The target was cytidine deaminase.

Target sequence: MNVSLDAKHRLIRLACEVRKHAYAPYSNYLVGAALLTKEGAIFSGCNVENASYGLTCCAERVAIFKAVSEKALEWLAMAIVTKDGGAPCGACRQVMNEFNSDLLVLLGDEKGNLLREMTLKQLLPDAFGPYNLNLTHGLNATT

Starting nanobody, numbered sequentially along the chain: DVQLQASGGGSVQAGGSLRLSCVASQNISIFIGVGWYRQVPGSQRERVALIHETKLDYAGSVEGRFTISRDNAKNSIYLQMNNLKPEDSAVYYCRAAGEQSYWGQGTQVTVSS

Predicted starting complex, target first:
Amino acid sequence: MNVSLDAKHRLIRLACEVRKHAYAPYSNYLVGAALLTKEGAIFSGCNVENASYGLTCCAERVAIFKAVSEKALEWLAMAIVTKDGGAPCGACRQVMNEFNSDLLVLLGDEKGNLLREMTLKQLLPDAFGPYNLNLTHGLNATT
Amino acid sequence: DVQLQASGGGSVQAGGSLRLSCVASQNISIFIGVGWYRQVPGSQRERVALIHETKLDYAGSVEGRFTISRDNAKNSIYLQMNNLKPEDSAVYYCRAAGEQSYWGQGTQVTVSS
């Protein structure tokens, strides 16, 4: 399904709103994310830092974990809002790529401007994923 | 808080028709997706019909027999079910999905052979 311009702007606005709730005392870098599913549900998240940086959760992963926890595995778009429209970090790109390498990514700034649209494949052109391990899409384990 | 009230279920013989209605307590135009789902006891709830913005999507098992529609002025979602089969017997739930998502309470459809 295509994502309308109105839906894209709604995602950006929701990502802007949830960004304000970020827990980022160590970096002071606030991120909001809003994930649109094929069913029309939106799952939002903000980054939650930890003093042990390996335990930090990015906004994108918070949104994804909420969606997966409700069995919403079919995604159309993810809006990501930062101060100036920066791209998601490599770890978050890798997590998103596990589910949909063609996911539409919308980058916005804190003022609610939609600055860029691109597919995840464009953000992570040589991504390591389930196909690199010769696995069916992520969830089969044979032991 | 949005409340969804589903109705229109009942018993019908195979080949018959039913029309389900779902009335929302508030404006449904704010939801990106509206749909009908069904569940047989012991199974997972499955998507039957969906309106995502303006696009319609149907489960293969009901395509050509079921028609979803919405009436924003009446805050209502409908499912016209024609040529019903025993395997269509289930509890049918409406859903409105967006920034927040809500489920109706369900309405039983029973199709006898």

All structures and binding outcomes described here were computed, not measured.

The first mutant carried E99D in CDR3, which made the binder's predicted binding far worse than that of its parent, the starting design. Binder E99 had rested against L14 in a target helix, and with aspartate there the model could not place the binder reliably. Aspartate keeps the charge but is one methylene shorter, so the loss may have reflected reduced reach or packing in this parent. E99 was retained.

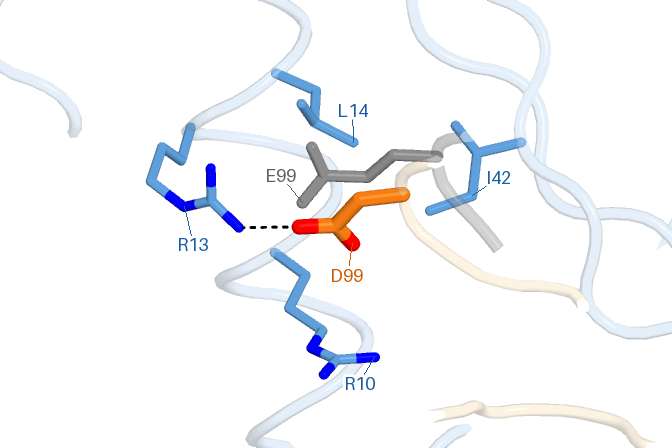
E99D near target R10, R13, L14 and I42, with the old side chain in gray, the new one in orange and target residues in blue. Here and below, any dashes link polar atoms that lie close in one sampled model; the text counts only contacts that most of the models share.

In silico, the affinity of the CDR2 mutant L50P declined sharply relative to the parent. Binder L50 had packed against K38 and E39 in a target loop, whereas the mutant had no dependable binding mode. Proline offers less nonpolar reach than leucine, removes a backbone NH and restricts the local conformation, any of which could have disturbed this part of the binding surface. The change was discarded.

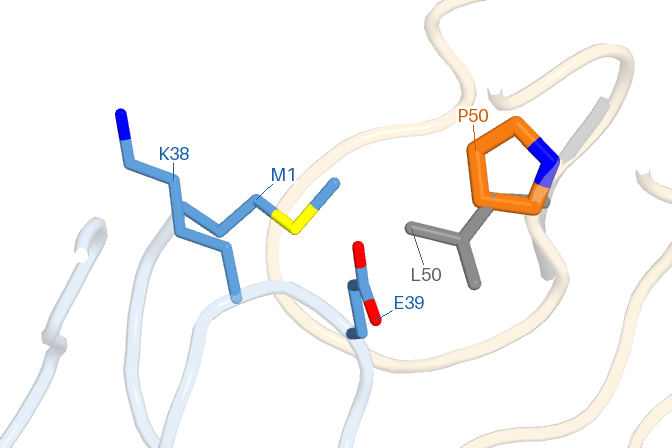
L50P laid onto the parent's pose, with target M1, K38 and E39.

With D57E in CDR2, recognition of the target was predicted to improve. Binder D57 had only grazed target M1, but E57 formed a salt bridge with target K38. Nearby, binder E53 gained a hydrogen bond to the backbone of target S4. The extra methylene probably allowed the carboxylate to reach a lysine that aspartate could not, adding an ion pair without altering the binder's net charge. This mutant became the parent.

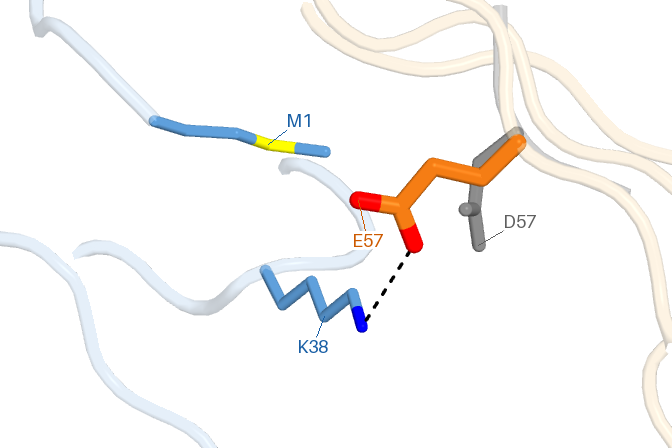
D57E with target M1 and K38.

In this model, G33L in CDR1 appeared to leave the nanobody much worse at binding the target. Binder G33 had made marginal contact with target E39 and G40, and the leucine mutant gave no trustworthy complex. A glycine this close to the target loop may have left too little room for a branched side chain, or it may have supported a backbone conformation that leucine disfavors. Glycine was kept.

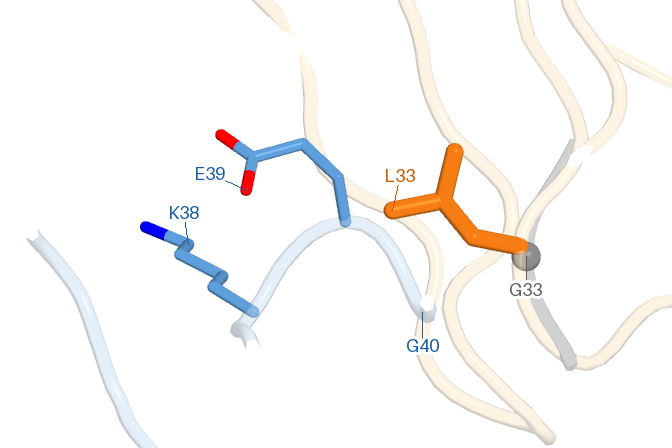
G33L superimposed on the parent's pose, beside target K38, E39 and G40.

According to the model, K55I in CDR2 likely had little or no effect on binding. Binder K55 had no persistent partner on the target, while I55 lay against target M1. Isoleucine and methionine are compatible nonpolar residues, but this added contact at the end of the target chain was apparently not enough to give a net benefit. The change was not adopted.

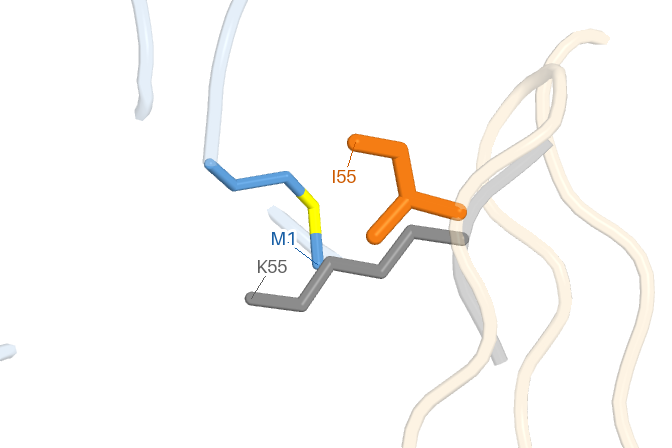
K55I with target M1.

The CDR1 change I30D made no appreciable difference to predicted binding. Binder I30 had hydrogen-bonded to target R10 through its backbone, and D30 did the same, which plausibly explained why such different side chains were interchangeable. The new carboxylate formed no salt bridge with that arginine. Elsewhere, binder H52 lost its packing against target L36 without an evident net cost. The parent kept I30.

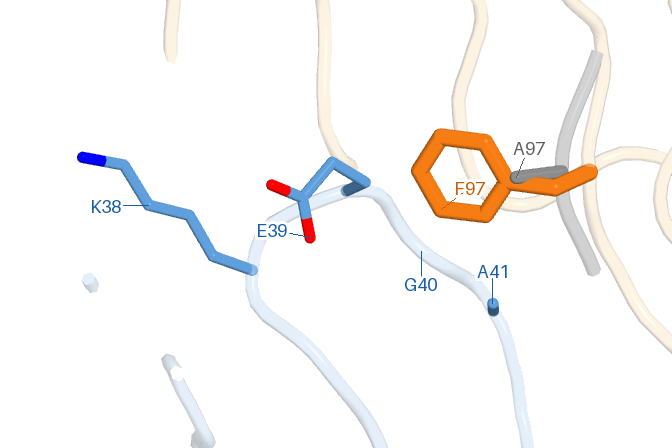
I30D with target R10.

The computed affinity of the CDR3 mutant A97F fell far below that of the parent. Binder A97 had sat against target G40 and A41, and with phenylalanine the binder could not be positioned with confidence. Small residues on both sides of an interface let the backbones approach closely, so an aromatic ring probably could not fit where the methyl group had been. The change was rejected.

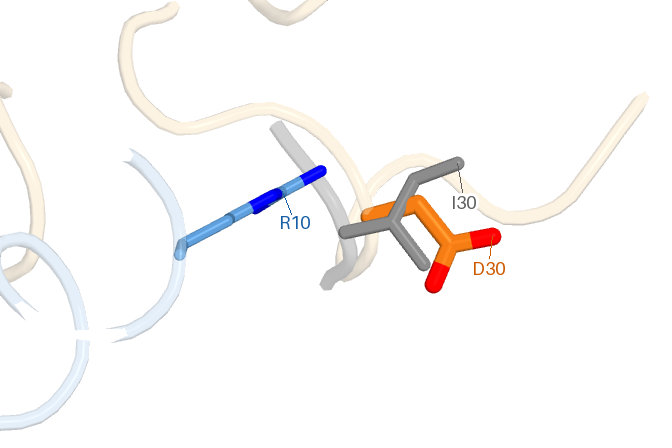
A97F laid onto the parent's pose, with target K38, E39, G40 and A41.

When K55Q was introduced in CDR2, modelled recognition of the target improved. Where the binder's lysine had lacked a stable contact, Q55 packed against target M1 and N2 and hydrogen-bonded to the N2 backbone. Binder L50 also gained contact with target M1, while binder H52 lost its packing against target K38. Isoleucine at position 55 had likewise removed the positive charge and reached M1, without benefit, so the advantage of glutamine probably came from its engagement of N2. K55Q was carried forward alongside D57E.

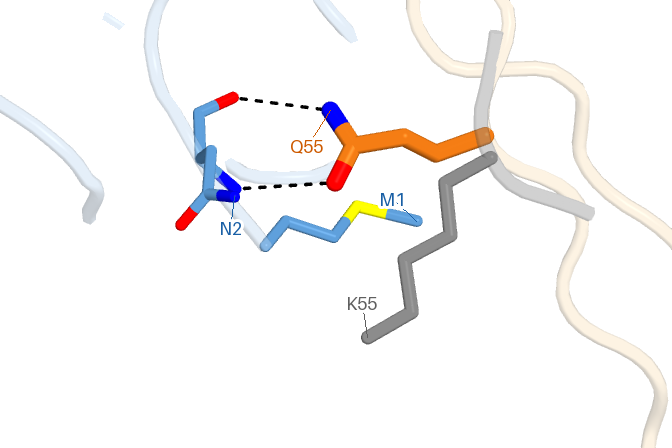
K55Q with target M1 and N2.

In the model, R95N in CDR3 appeared to leave the nanobody a far poorer binder. Binder R95 had formed a salt bridge with target E39 in the starting design, although in this parent it only brushed target E39 and A41. N95 made no consistent contact with the target, and the binder shifted its position. The loss of such light contacts did not by itself explain so large a decline, though a long, positive side chain near E39 may have helped to orient the binder. R95 was retained.

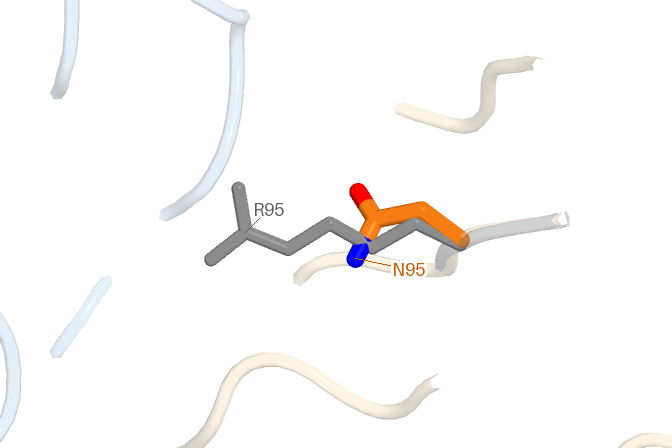
R95N, with the parent binder laid onto the mutant's pose.

Judging from the model, A97Y in CDR3 likely diminished binding greatly. The close fit of binder A97 against target G40 and A41 gave way to a complex too uncertain to interpret. Tyrosine adds a hydroxyl to the ring already tried in A97F, and the similar outcomes suggested that bulk was the shared problem. Alanine stayed in the parent.

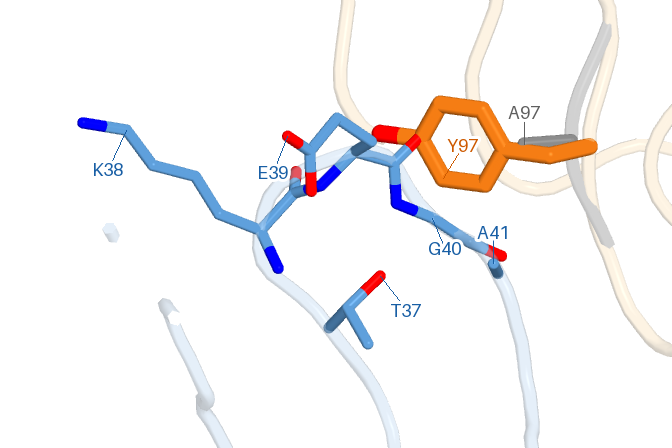
A97Y superimposed on the parent's pose, beside target T37 through A41.

The CDR3 change R95G made predicted binding far worse. It removed the binder side chain that had lightly touched target E39 and A41, and no reliable bound arrangement emerged. Glycine may also have loosened the backbone at the base of CDR3. Since asparagine had fared poorly too, however, the simpler inference was that this position needed the length or charge of arginine. The change was dropped.

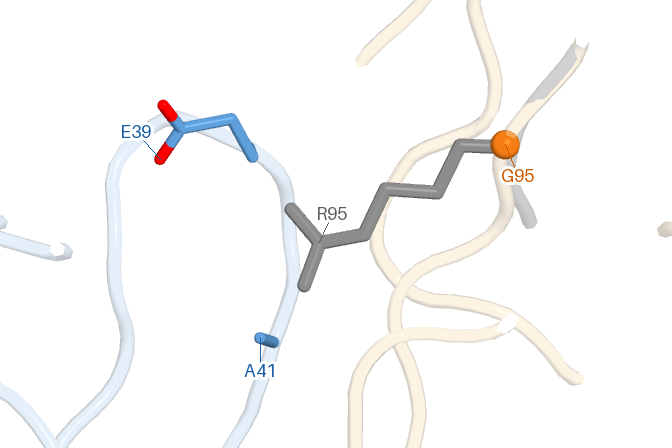
R95G laid onto the parent's pose, with target E39 and A41.

In silico, the affinity of the CDR2 mutant H52F improved over the parent. Binder H52 had packed against target M1, L36 and L76 and hydrogen-bonded to the backbone of target K38. F52 gave up that bond but kept the packing and extended it to target K38 and G40. Binder E53 and E57 also gained packing against target S4 and M1, respectively. A patch built from methionine and leucines probably suited a nonpolar ring better than an imidazole, enough to outweigh the lost hydrogen bond. H52F joined D57E and K55Q in the parent.

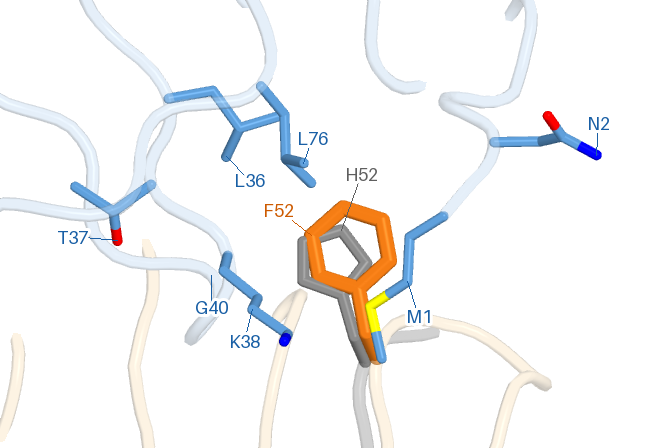
H52F among target M1, N2, L36, T37, K38, G40 and L76.

With E53I in CDR2, recognition of the target was expected to deteriorate severely. Binder E53 had lain against target S4 and hydrogen-bonded to both its side chain and its backbone. The mutant yielded no credible placement on the target. An isoleucine side chain can form neither bond, so the change probably removed a polar anchor on the target's N-terminal segment that nonpolar contact could not replace. E53 was kept.

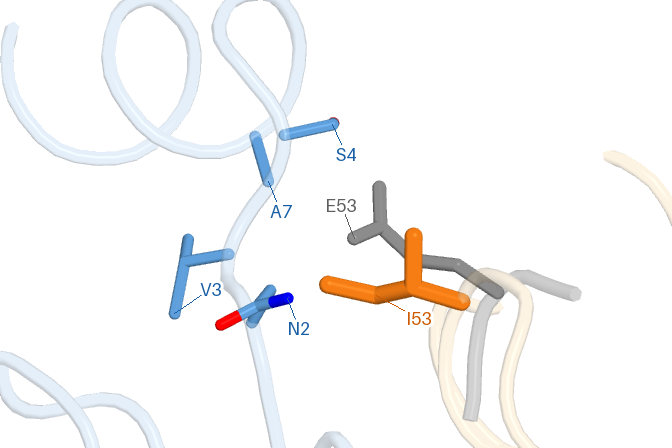
E53I superimposed on the parent's pose, beside target N2, V3, S4 and A7.

In this model, G98I in CDR3 appeared to leave the nanobody much worse at binding. Binder G98 had formed backbone-to-backbone hydrogen bonds with target G40 and I42, whereas I98 lacked both and packed against target R10. CDR1 suffered as well: binder I30 lost its backbone bond to target R10, and binder I32 lost contact with target L36 and I42. A new backbone bond from binder E99 to target I42 and packing of binder R95 against target E39 did not compensate. The added side chain seemed to have disrupted the close backbone pairing and unsettled the neighboring loop, and the change was discarded.

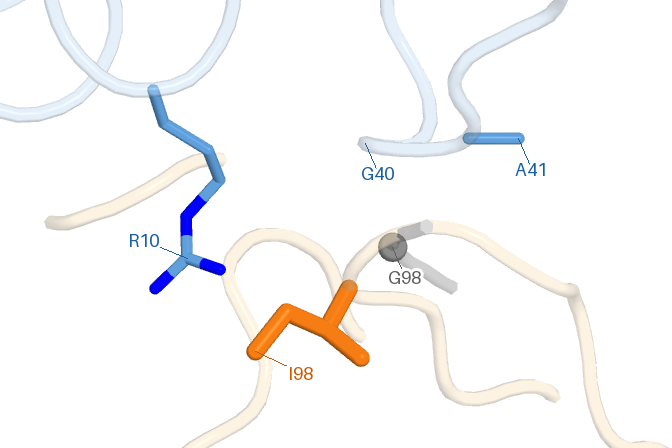
G98I with target R10, G40 and A41.

The model indicated that E99D, now made in the parent carrying the three CDR2 changes, likely had no real effect on binding. Here binder E99 had packed against target R10 and L14 and formed salt bridges with target R10 and R13. D99 kept the R10 salt bridge and the L14 contact, so the bridge to R13 appeared dispensable. The same change had been very damaging in the starting design. One possible reason for the difference was that the improved CDR2 contacts held the binder in place well enough to tolerate a shorter side chain in CDR3. The parent kept E99.

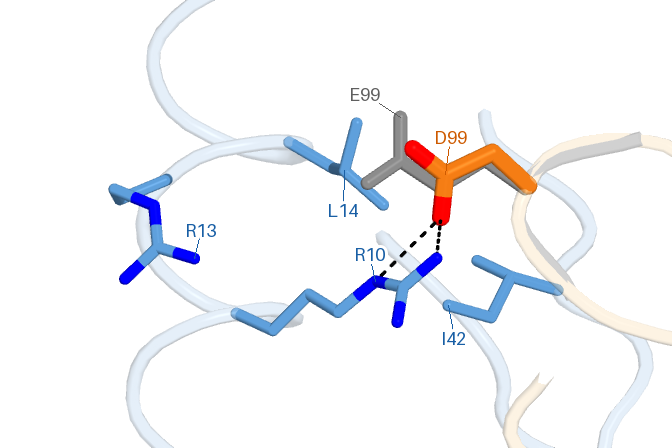
E99D with target R10, R13, L14 and I42.

The CDR3 change R95K left predicted binding about the same. In this parent, binder R95 formed a salt bridge with target E39, and K95 preserved it. Set against the large losses with asparagine and glycine in an earlier parent, this suggested that a long, positively charged side chain mattered more than the guanidinium group itself. The change was not carried forward.

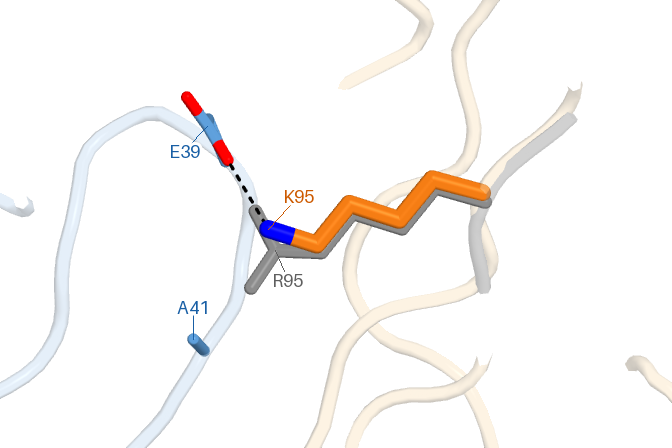
R95K with target E39 and A41.

The best design combined H52F, K55Q and D57E, all in CDR2. It was predicted to bind far better than the starting nanobody, and its interface was modelled with confidence.

Final sequence: DVQLQASGGGSVQAGGSLRLSCVASQNISIFIGVGWYRQVPGSQRERVALIFETQLEYAGSVEGRFTISRDNAKNSIYLQMNNLKPEDSAVYYCRAAGEQSYWGQGTQVTVSS

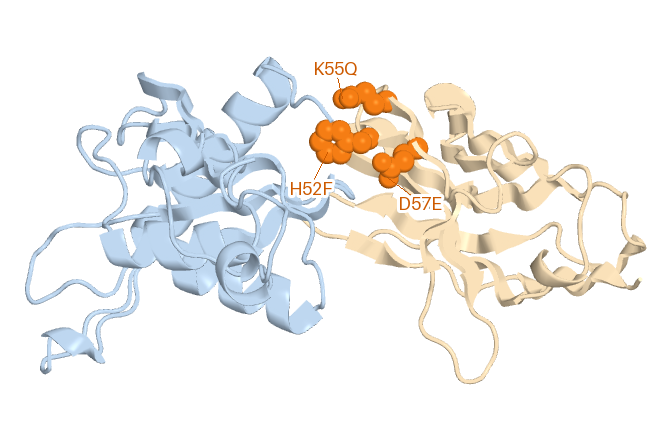
The whole final complex, with the target in pale blue, the binder in pale orange and the side chains changed by H52F, K55Q and D57E as orange spheres.

Overall, the predictions favored a binder whose CDR2 engaged both the target's N-terminus and the surface around target L36 and K38. This called for a nonpolar aromatic ring at binder position 52 against target M1, L36 and L76, a glutamine at 55 able to bond to the backbone of target N2, and an acid at 57 long enough to reach target K38. They also favored keeping binder L50 for packing and binder E53 for hydrogen bonding to target S4.

In CDR3, the preferred residues were a long cation at 95 near target E39, alanine at 97 and glycine at 98 for a close approach to target G40 through I42, and an acid at 99 facing target R10 and L14, with glutamate the safer choice across parents. Binder I32 supplied further packing, and the framework contributed through Y37 and R47 at target E39, R47 at target E74 and Q44 at target K71, although none of these binder positions was varied. The predictions argued against bulky side chains at binder positions 33, 97 and 98, proline at 50, a nonpolar replacement at 53, and short, uncharged residues at 95.